An arginine, set on a helix beside a patch of leucines and alanines, is the most distinctive residue of this site on a bacterial Fe2OG dioxygenase domain-containing protein. The binder is a nanobody, numbered sequentially along its chain rather than by an antibody scheme. Every structure and binding effect described here is a computational prediction, not a measurement.

Target sequence: MASALSACGRGRSLAERLAEAEVFSRPPDQLIVHEYEPGQGISAHVDAPAFGSVIASLSLGSAVEVELRWRELRVQRLIAPGSLLILSGLARSRFTHAIPARKSDPLPEGGRQQRGRRVSLTFRTVTR

Starting nanobody: QVQLQESGGGLVQPGGSLRLSCAASGRTSKIDVMGWFRQAPGKGREFVASINWLLDSTDYTDSVKGRFTISRDNAKNTMYLQMNNLKPEDTATYYCARAEDSSAYFTESTVDHWGQGTQVTVSS

Backbone model:
């Protein structure tokens, strides 16, 4: 109920808010919770098409770098804690996404940020 | 296009209060991050506060925690900064800012739209 989902249990769920904000055309009906320790990542992949055209991931706890790749294009984003990552269009359908297996990430200003425990809440729509 | 218009700046005595407003026109994203930066004469522009429009989560620079409150009114497409217990070191031009990328830290480099700025002067 806490922090990054400030919408608390008294109001509309985050799934409903995502649909109202038109991130999804209808409230997402699947939620996947992943927990990461420093050093843990996830290999490059594209989520199966059965999970619809949009994926939204809420990050809790710690920052982490996500890497998106398609052909020779490589995009790196430092994902802030308490933030929402939206994968749609080519980012959802063509780019792979990964979290490098390492304990720290480069900062935009220089230097590195150590990873802590991270939880992601990933919302998807299951297609029929 | 997104256009940002600040208002509410002025001259105030130490310990006083001001409320800044930022009206955002042409804004279609409901998942962006908005916030405030400030720039004192001869200094760089620094982060003050931010709010994630969808999540309603907020962040503040340490020097304003407990004194400043950022909020938004979704129906009016307007963001506010309530500034209490103002100090001379709060004197600056305050800029409304917006970043479309809701996954990144809210920094000067991730901001994609800026207002023209409103002057806040804290002086006896």
């Amino acid at each position: 109920m806490a922090s990054a989902l400030s919408a608390c249990g008294r109001g509309r769920s985050l799934a409903e808010r995502l649909a109202e904000a038109e991130v999804f055309s209808r409230p997402p009906d699947q939620l996947i919770v992943h927990e990461y320790e420093p050093g843990q990542g996830i290999s490059a992949h594209v989520d199966a098409p059965a999970f619809g055209s949009v994926i939204a991931s809420l990050s809790l706890g710690s920052a982490v770098e996500v890497e998106l790749r398609w052909r020779e294009l490589r995009v790196q984003r430092l994902i802030a804690p308490g933030s929402l990552l939206i994968l749609s269009g080519l980012a959802r359908s063509r780019f792979t996404h990964a979290i490098p297996a390492r304990k720290s990430d480069p900062l935009p200003e220089g230097g590195r940020q150590q990873r802590g425990r991270r939880v992601s809440l990933t919302f998807r729509t299951v297609t029929r | 296009q997104v256009q940002l218009q600040e208002s509410g700046g002025g001259l105030v005595q130490p310990g006083g209060s001001l409320r800044l407003s930022c009206a955002a026109s042409g804004r279609t994203s409901k998942i962006d991050v908005m916030g405030w930066f400030r720039q004192a004469p001869g200094k760089g522009r620094e982060f003050v506060a931010s709010i994630n429009w969808l999540l309603d989560s907020t962040d503040y620079t340490d020097s304003v925690k407990g004194r400043f409150t950022i909020s938004r009114d979704n129906a009016k497409n307007t963001m506010y900064l309530q500034m209490n217990n103002l100090k001379p070191e709060d004197t600056a031009t305050y800029y409304c800012a917006r970043a479309e990328d809701s996954s990144a830290y809210f920094t000067e480099s991730t901001v994609d739209h800026w207002g023209q700025g409103t002057q806040v002067t804290v002086s006896s």

Each mutant is built on the reference, the best design so far, and compared with it. Mutations are always in the binder.

In the starting design, CDR1 residue K30 grazes target A21, and CDR2 residue D56 has no steady contact. S103 in CDR3 hydrogen-bonds through its backbone to target A80, S83 and L84 and packs against L85. Do K30R, D56V and S103R together bring a predicted gain in affinity?

Result: No, predicted affinity falls sharply, and no reliable pose emerges. Arginine may be too bulky where serine lies so close to the target strand, but the three mutations cannot be separated.

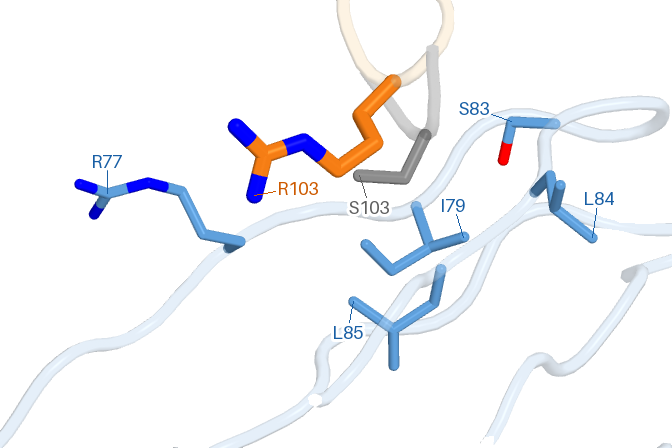
S103R near target S83, L84 and L85, with the old side chain gray, the new one orange and target residues blue. Here and below, any dashes link polar atoms that lie close in one sampled model; only those that persist from model to model count as bonds in the text.

L55 in CDR2 rests against target L14, L58 and S83. Y105 in CDR3 covers target A63, L78, A80 and P81 and hydrogen-bonds to Q113. Are L55R and Y105N tolerated without loss of predicted affinity?

Result: No, much of the predicted affinity is lost, and the binder cannot be placed with confidence. Both mutations put polar groups against largely nonpolar surfaces, so either could be responsible.

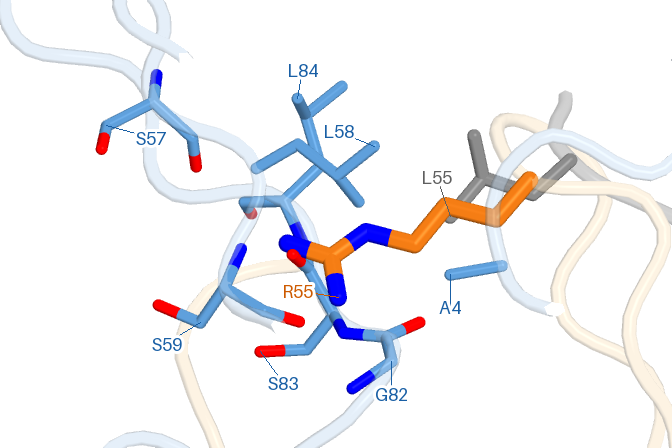
L55R, laid onto the earlier pose, near target L58, S83 and L84.

L55I alone changes only the branching of the side chain that meets target L14, L58 and S83. In which direction does it push predicted binding?

Result: Upward. I55 keeps the contacts with target L14 and L58 and gives up S83. Its shape may suit this hydrophobic spot better, though the contacts do not explain the gain. This mutant becomes the reference.

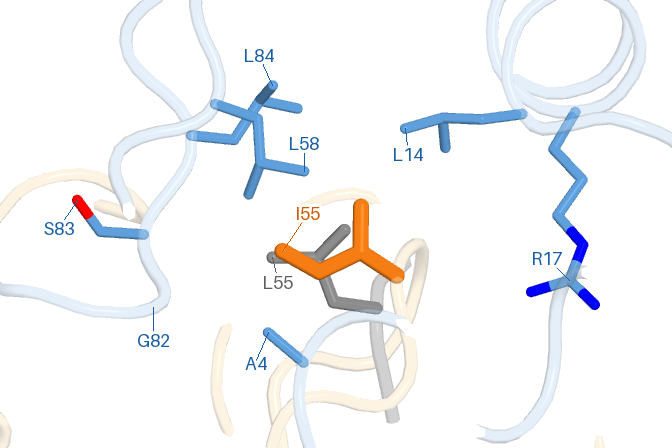
L55I among target L14, L58 and S83.

Y105H puts a smaller ring in place of the tyrosine that spans target A63, L78, A80 and P81 and reaches Q113. Is it predicted to be a gain-of-affinity substitution?

Result: No, computed affinity drops steeply, with no dependable pose. Histidine is shorter and more polar, so it probably neither covers the patch nor reaches the glutamine.

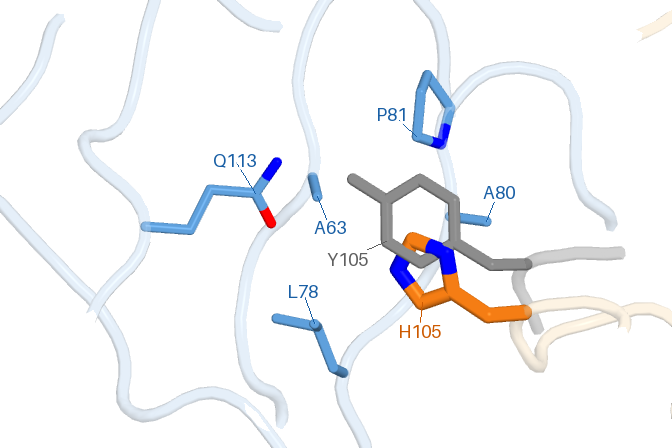
Y105H beside target A63, L78, A80, P81 and Q113.

Binder S57 in CDR2 touches target G82 and hydrogen-bonds to its backbone. S102 in CDR3 bonds to the backbone of target L84 through both main chain and side chain. Does the model tolerate S57A with S102D?

Result: No, the predicted loss is large and the pose becomes uncertain. Each mutation removes a hydroxyl that bonds to target backbone, and aspartate adds a charge beside a leucine. Either could be costly.

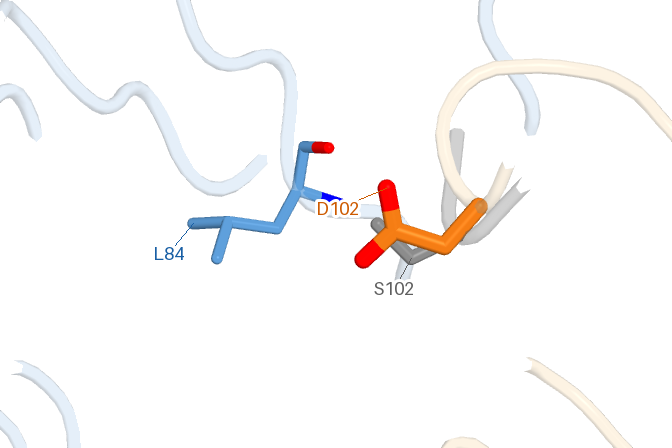
S102D next to target L84.

In the current reference, D56 forms a salt bridge with target R17. Which way does D56I move predicted binding?

Result: Downward, clearly though not drastically, and no trustworthy pose is found. Isoleucine cannot pair with arginine, so the missing salt bridge is the likely cause.

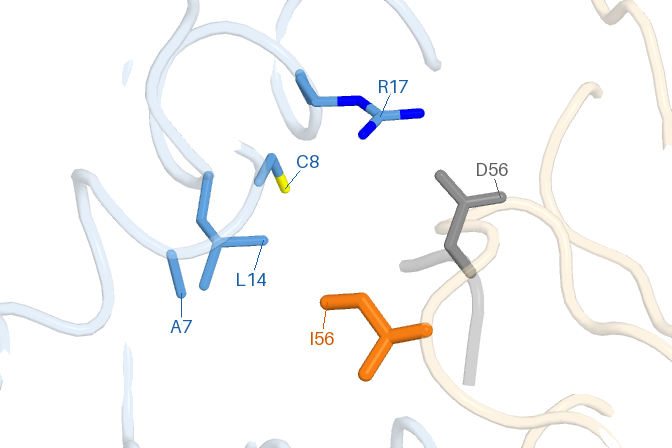
D56I near target L14 and R17.

I55 contacts target L14 and L58, while S102 and S103 hydrogen-bond along the target backbone at A80, S83 and L84. Do I55F, S102V and S103L raise predicted affinity?

Result: No, they reduce it greatly, leaving no convincing pose. Larger nonpolar side chains may crowd the close backbone pairing, and valine lacks serine's hydroxyl, but no single mutation can be blamed.

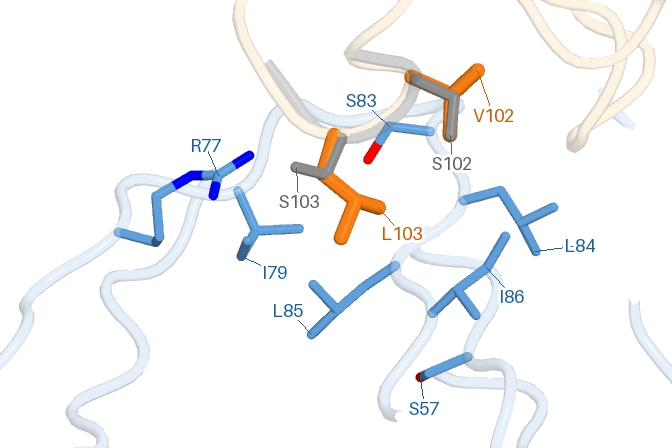
S102V and S103L, laid onto the earlier pose, near target S83, L84 and L85.

D56 pairs with target R17, binder S57 bonds to target G82, and A104 in CDR3 only brushes target L78 and A80. Can D56Y, S57Y and A104T be made without a predicted loss?

Result: No, modelled affinity is far lower and the placement unreliable. The tyrosines replace two short polar groups that each had a partner, which may account for it. The share of A104T is unknown.

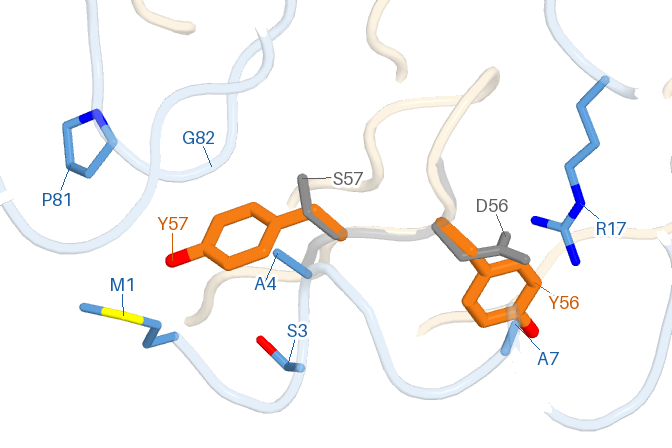
D56Y and S57Y, laid onto the earlier pose, near target R17, P81 and G82.

D56G, T58I and S102Y alter the partner of target R17, a CDR2 residue with no steady contact, and the serine bonded to target L84. In which direction do they push predicted binding?

Result: Far downward, without a credible pose. Glycine cannot make the salt bridge, and tyrosine cannot put a hydroxyl where serine does. Both are plausible contributors.

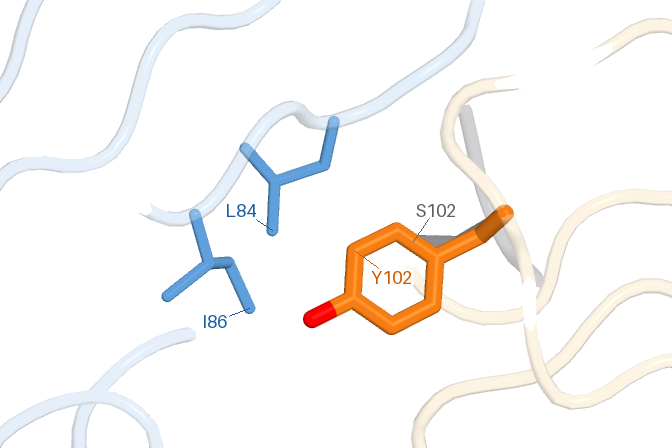
S102Y beside target L84 and I86.

I55L restores leucine at the position facing target L14 and L58, and Y105R replaces the ring that lies over target A80 and P81 and bonds to Q113. Is this pair a predicted gain?

Result: No, it is a large predicted loss, with no well-defined pose. This mutant is simply the starting design plus Y105R, so the arginine probably explains the lost pose. A flexible, charged chain is a poor substitute for a flat ring.

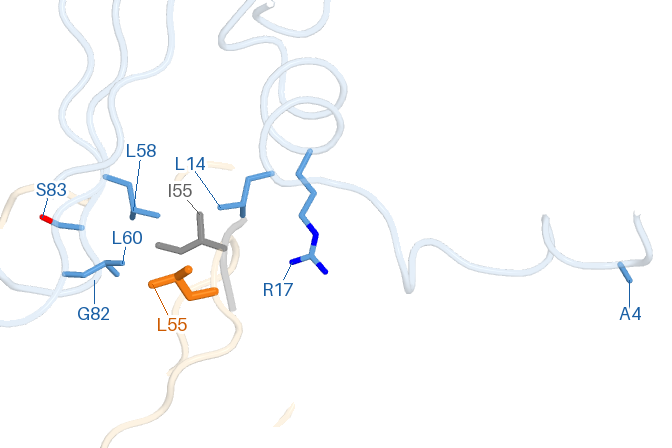
I55L near target L14, L58 and S83.

S29 in CDR1 has no steady contact, and N52 in CDR2 only skims target G82, S83 and L84. Are S29R and N52Y tolerated without loss of predicted affinity?

Result: Yes, and predicted affinity even improves greatly. Y52 packs against target A80 and S83, while R29 still has no steady partner. Binder W53 gains contact with target L84, S103 with I79, and Y105 with L107. In exchange, I55 leaves target L14, and S102 and S103 each lose a backbone hydrogen bond. The ring at 52 probably fills underused space, although it is not tested alone. Both mutations enter the reference.

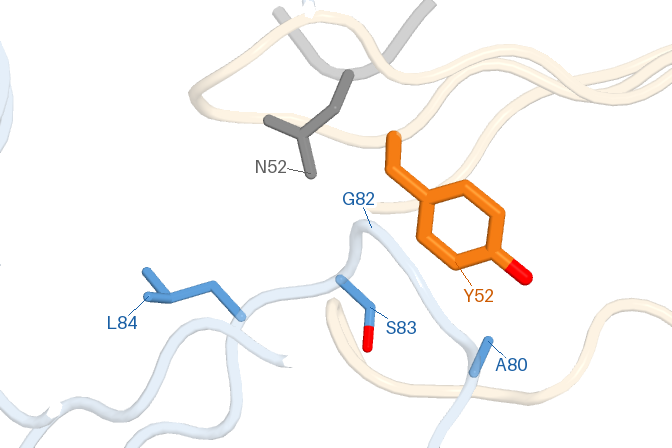
N52Y beside target A80, G82, S83 and L84.

I55 now touches target L58, and S102 bonds to the backbone of target L84. Y105 contacts target A63, L78, A80, L107 and P108, with hydrogen bonds to L78 and Q113. Where do I55L, S102H and Y105R take predicted binding?

Result: Steeply downward. L55 keeps target L58, and H102 bonds to L84 and touches I86. R105 finds a salt bridge with target E109 but retains only L78 of the tyrosine's partners, and binder W53 and L54 lose contact with target V23 and R17, respectively. The new charge pair seems insufficient to repay the lost packing.

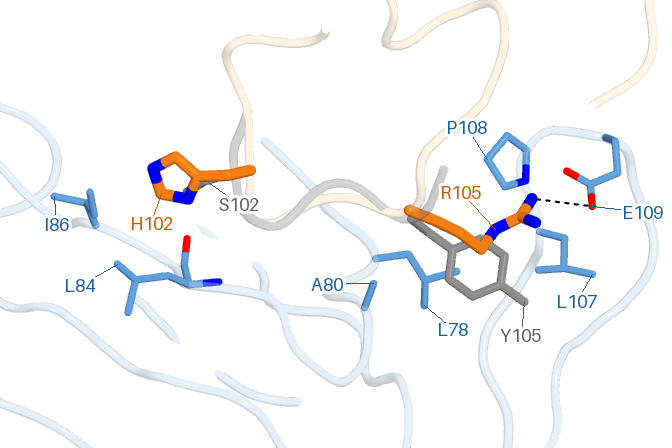
S102H and Y105R near target L78, L84, I86 and E109.

V33, by CDR1, makes no steady contact, Y52 lies against target A80 and S83, and S102 bonds to the backbone of target L84. Do V33P, Y52F and S102T bring a predicted gain in affinity?

Result: Yes, predicted affinity improves, and the pose shifts. F52 packs against target S83 and L84. T102 keeps the side-chain hydrogen bond, regains the backbone pairing and also packs against L84, while P33 has no steady contact. Binder K30 gains a salt bridge with target E20 and I31 reaches L84, as W53 leaves L18, A21 and V23. Closer nonpolar packing around target L84 may explain the gain, but the credit is shared. All three mutations join the reference.

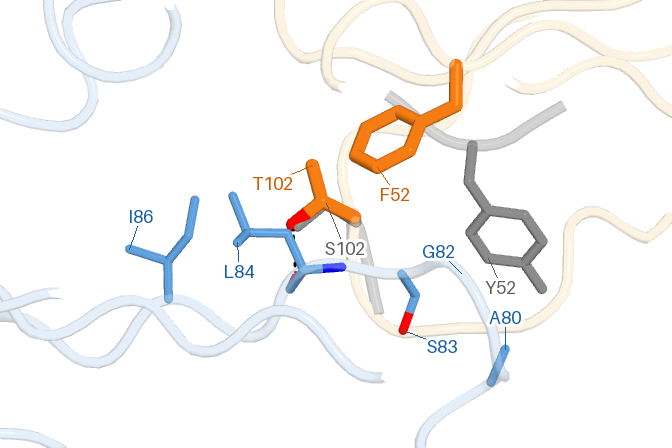
Y52F and S102T around target S83 and L84.

T102 both bonds to and packs against target L84, and Y105 covers target A63, A80 and P81 while bonding to Q113. Are T102P and Y105R predicted to be tolerated?

Result: No, computed affinity is much reduced. P102 keeps only a backbone hydrogen bond to target L84. R105 touches target L78 and A80 and again pairs with E109, but misses A63, P81 and Q113. The CDR1 residues K30 and I31 lose packing, although F52 and W53 gain some. Losing both hydroxyls and the ring is a likely reason.

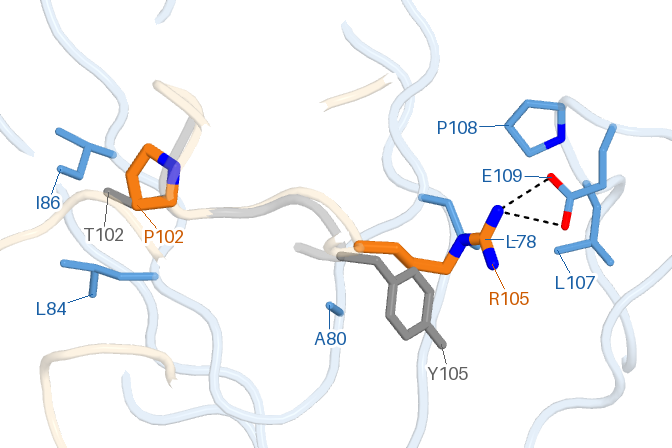
T102P and Y105R near target L78, A80, L84 and E109.

L54 in CDR2 nestles among target L14, R17, L18 and L84, with a backbone hydrogen bond to R17, and T102 lies against L84. In which direction do L54R and T102S push predicted binding?

Result: Strongly downward, and the model settles on no firm pose. Serine serves at 102 in earlier references, so suspicion falls on L54R, which would put a positive charge among leucines and beside target R17.

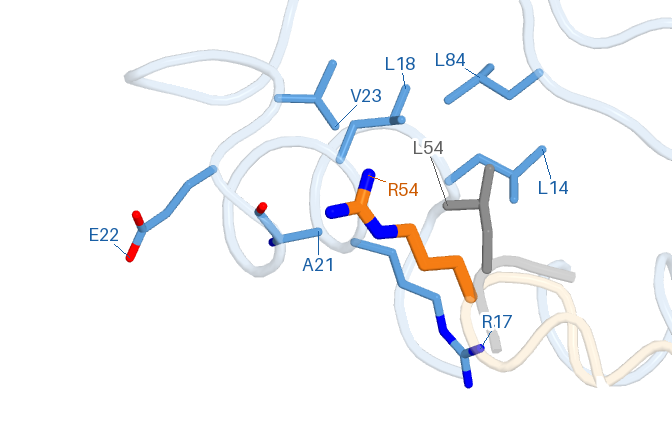
L54R, laid onto the earlier pose, near target L14, R17, L18 and L84.

I55 touches target L58 and G82. S103 bonds to target A80, S83 and L84 and packs against L85, and A104 grazes L78 and A80. Do I55V, S103D and A104G improve predicted affinity?

Result: No, they lower it sharply, with no secure pose. Aspartate may bury a charge against the strand, glycine may loosen the loop, and valine offers less surface. Their effects cannot be told apart.

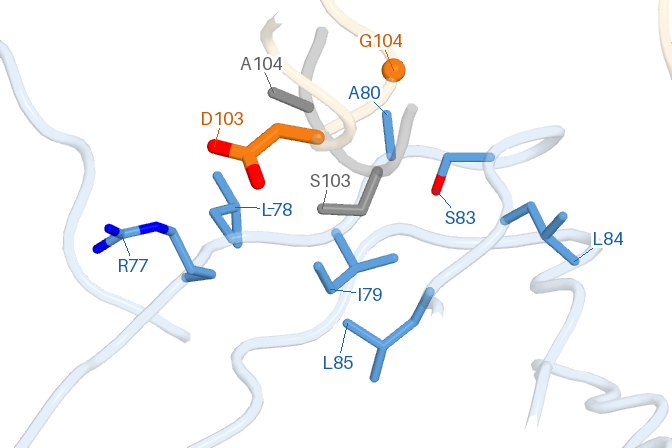
S103D and A104G near target L78, A80, L84 and L85.

Y105F removes only the hydroxyl from the residue that covers target A63, A80 and P81 and bonds to Q113. Is it tolerated without loss of predicted affinity?

Result: No, the predicted loss is large. F105 still covers those nonpolar residues and adds target L78, but the bond to Q113 is gone. Binder I31 and F52 also lose target L84, and W53 loses E20. The hydroxyl appears to help seat the whole binder, which the ring alone cannot do.

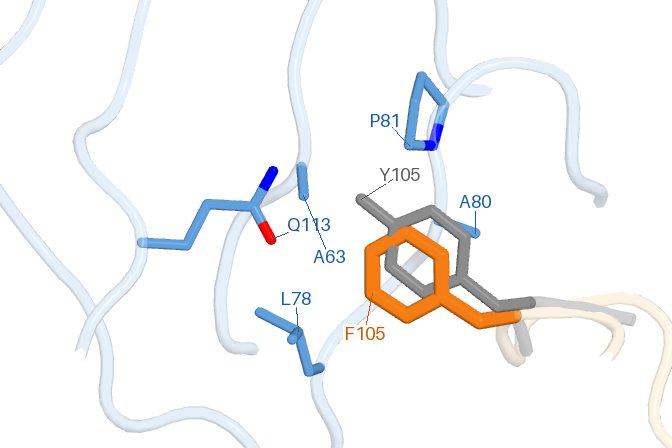
Y105F beside target A63, L78, A80, P81 and Q113.

The best design overall carries S29R, V33P, N52F, L55I and S102T. It is predicted to bind far better than the starting nanobody, and its modelled interface is confident.

Final nanobody: QVQLQESGGGLVQPGGSLRLSCAASGRTRKIDPMGWFRQAPGKGREFVASIFWLIDSTDYTDSVKGRFTISRDNAKNTMYLQMNNLKPEDTATYYCARAEDTSAYFTESTVDHWGQGTQVTVSS

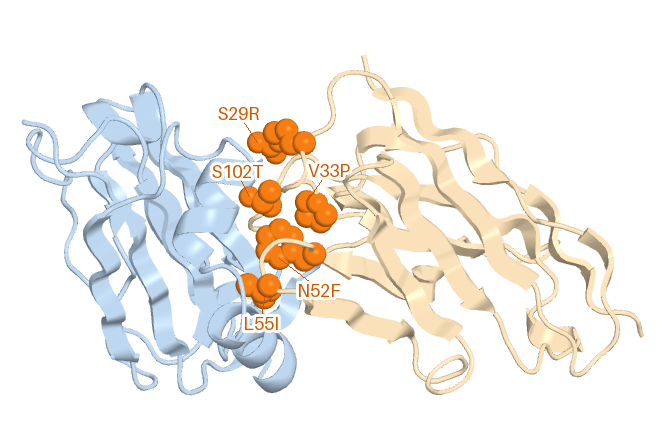
The final complex, with the target pale blue, the binder pale orange and the side chains that differ from the start as orange spheres.

For this target, the predictions favor a CDR3 that pairs its backbone with the strand at target S83 and L84, using small hydroxyl-bearing residues: threonine or serine at binder 102 and serine at 103. They favor tyrosine at 105, with its ring over target A63, A80 and P81 and its hydroxyl on Q113. In CDR2 they favor an aromatic ring at 52 near target S83 and L84, leucine at 54 among the target's leucines, and isoleucine at 55 against target L58. Binder D56 and K30 supply salt bridges to target R17 and E20, with I31 and W53 adding packing.

The predictions argue against replacing Y105, even with phenylalanine, and against giving up the aspartate at 56. They also discourage charge at 54 or 55 and bulky or charged residues at 102 or 103, although that evidence comes from mutants with several changes at once.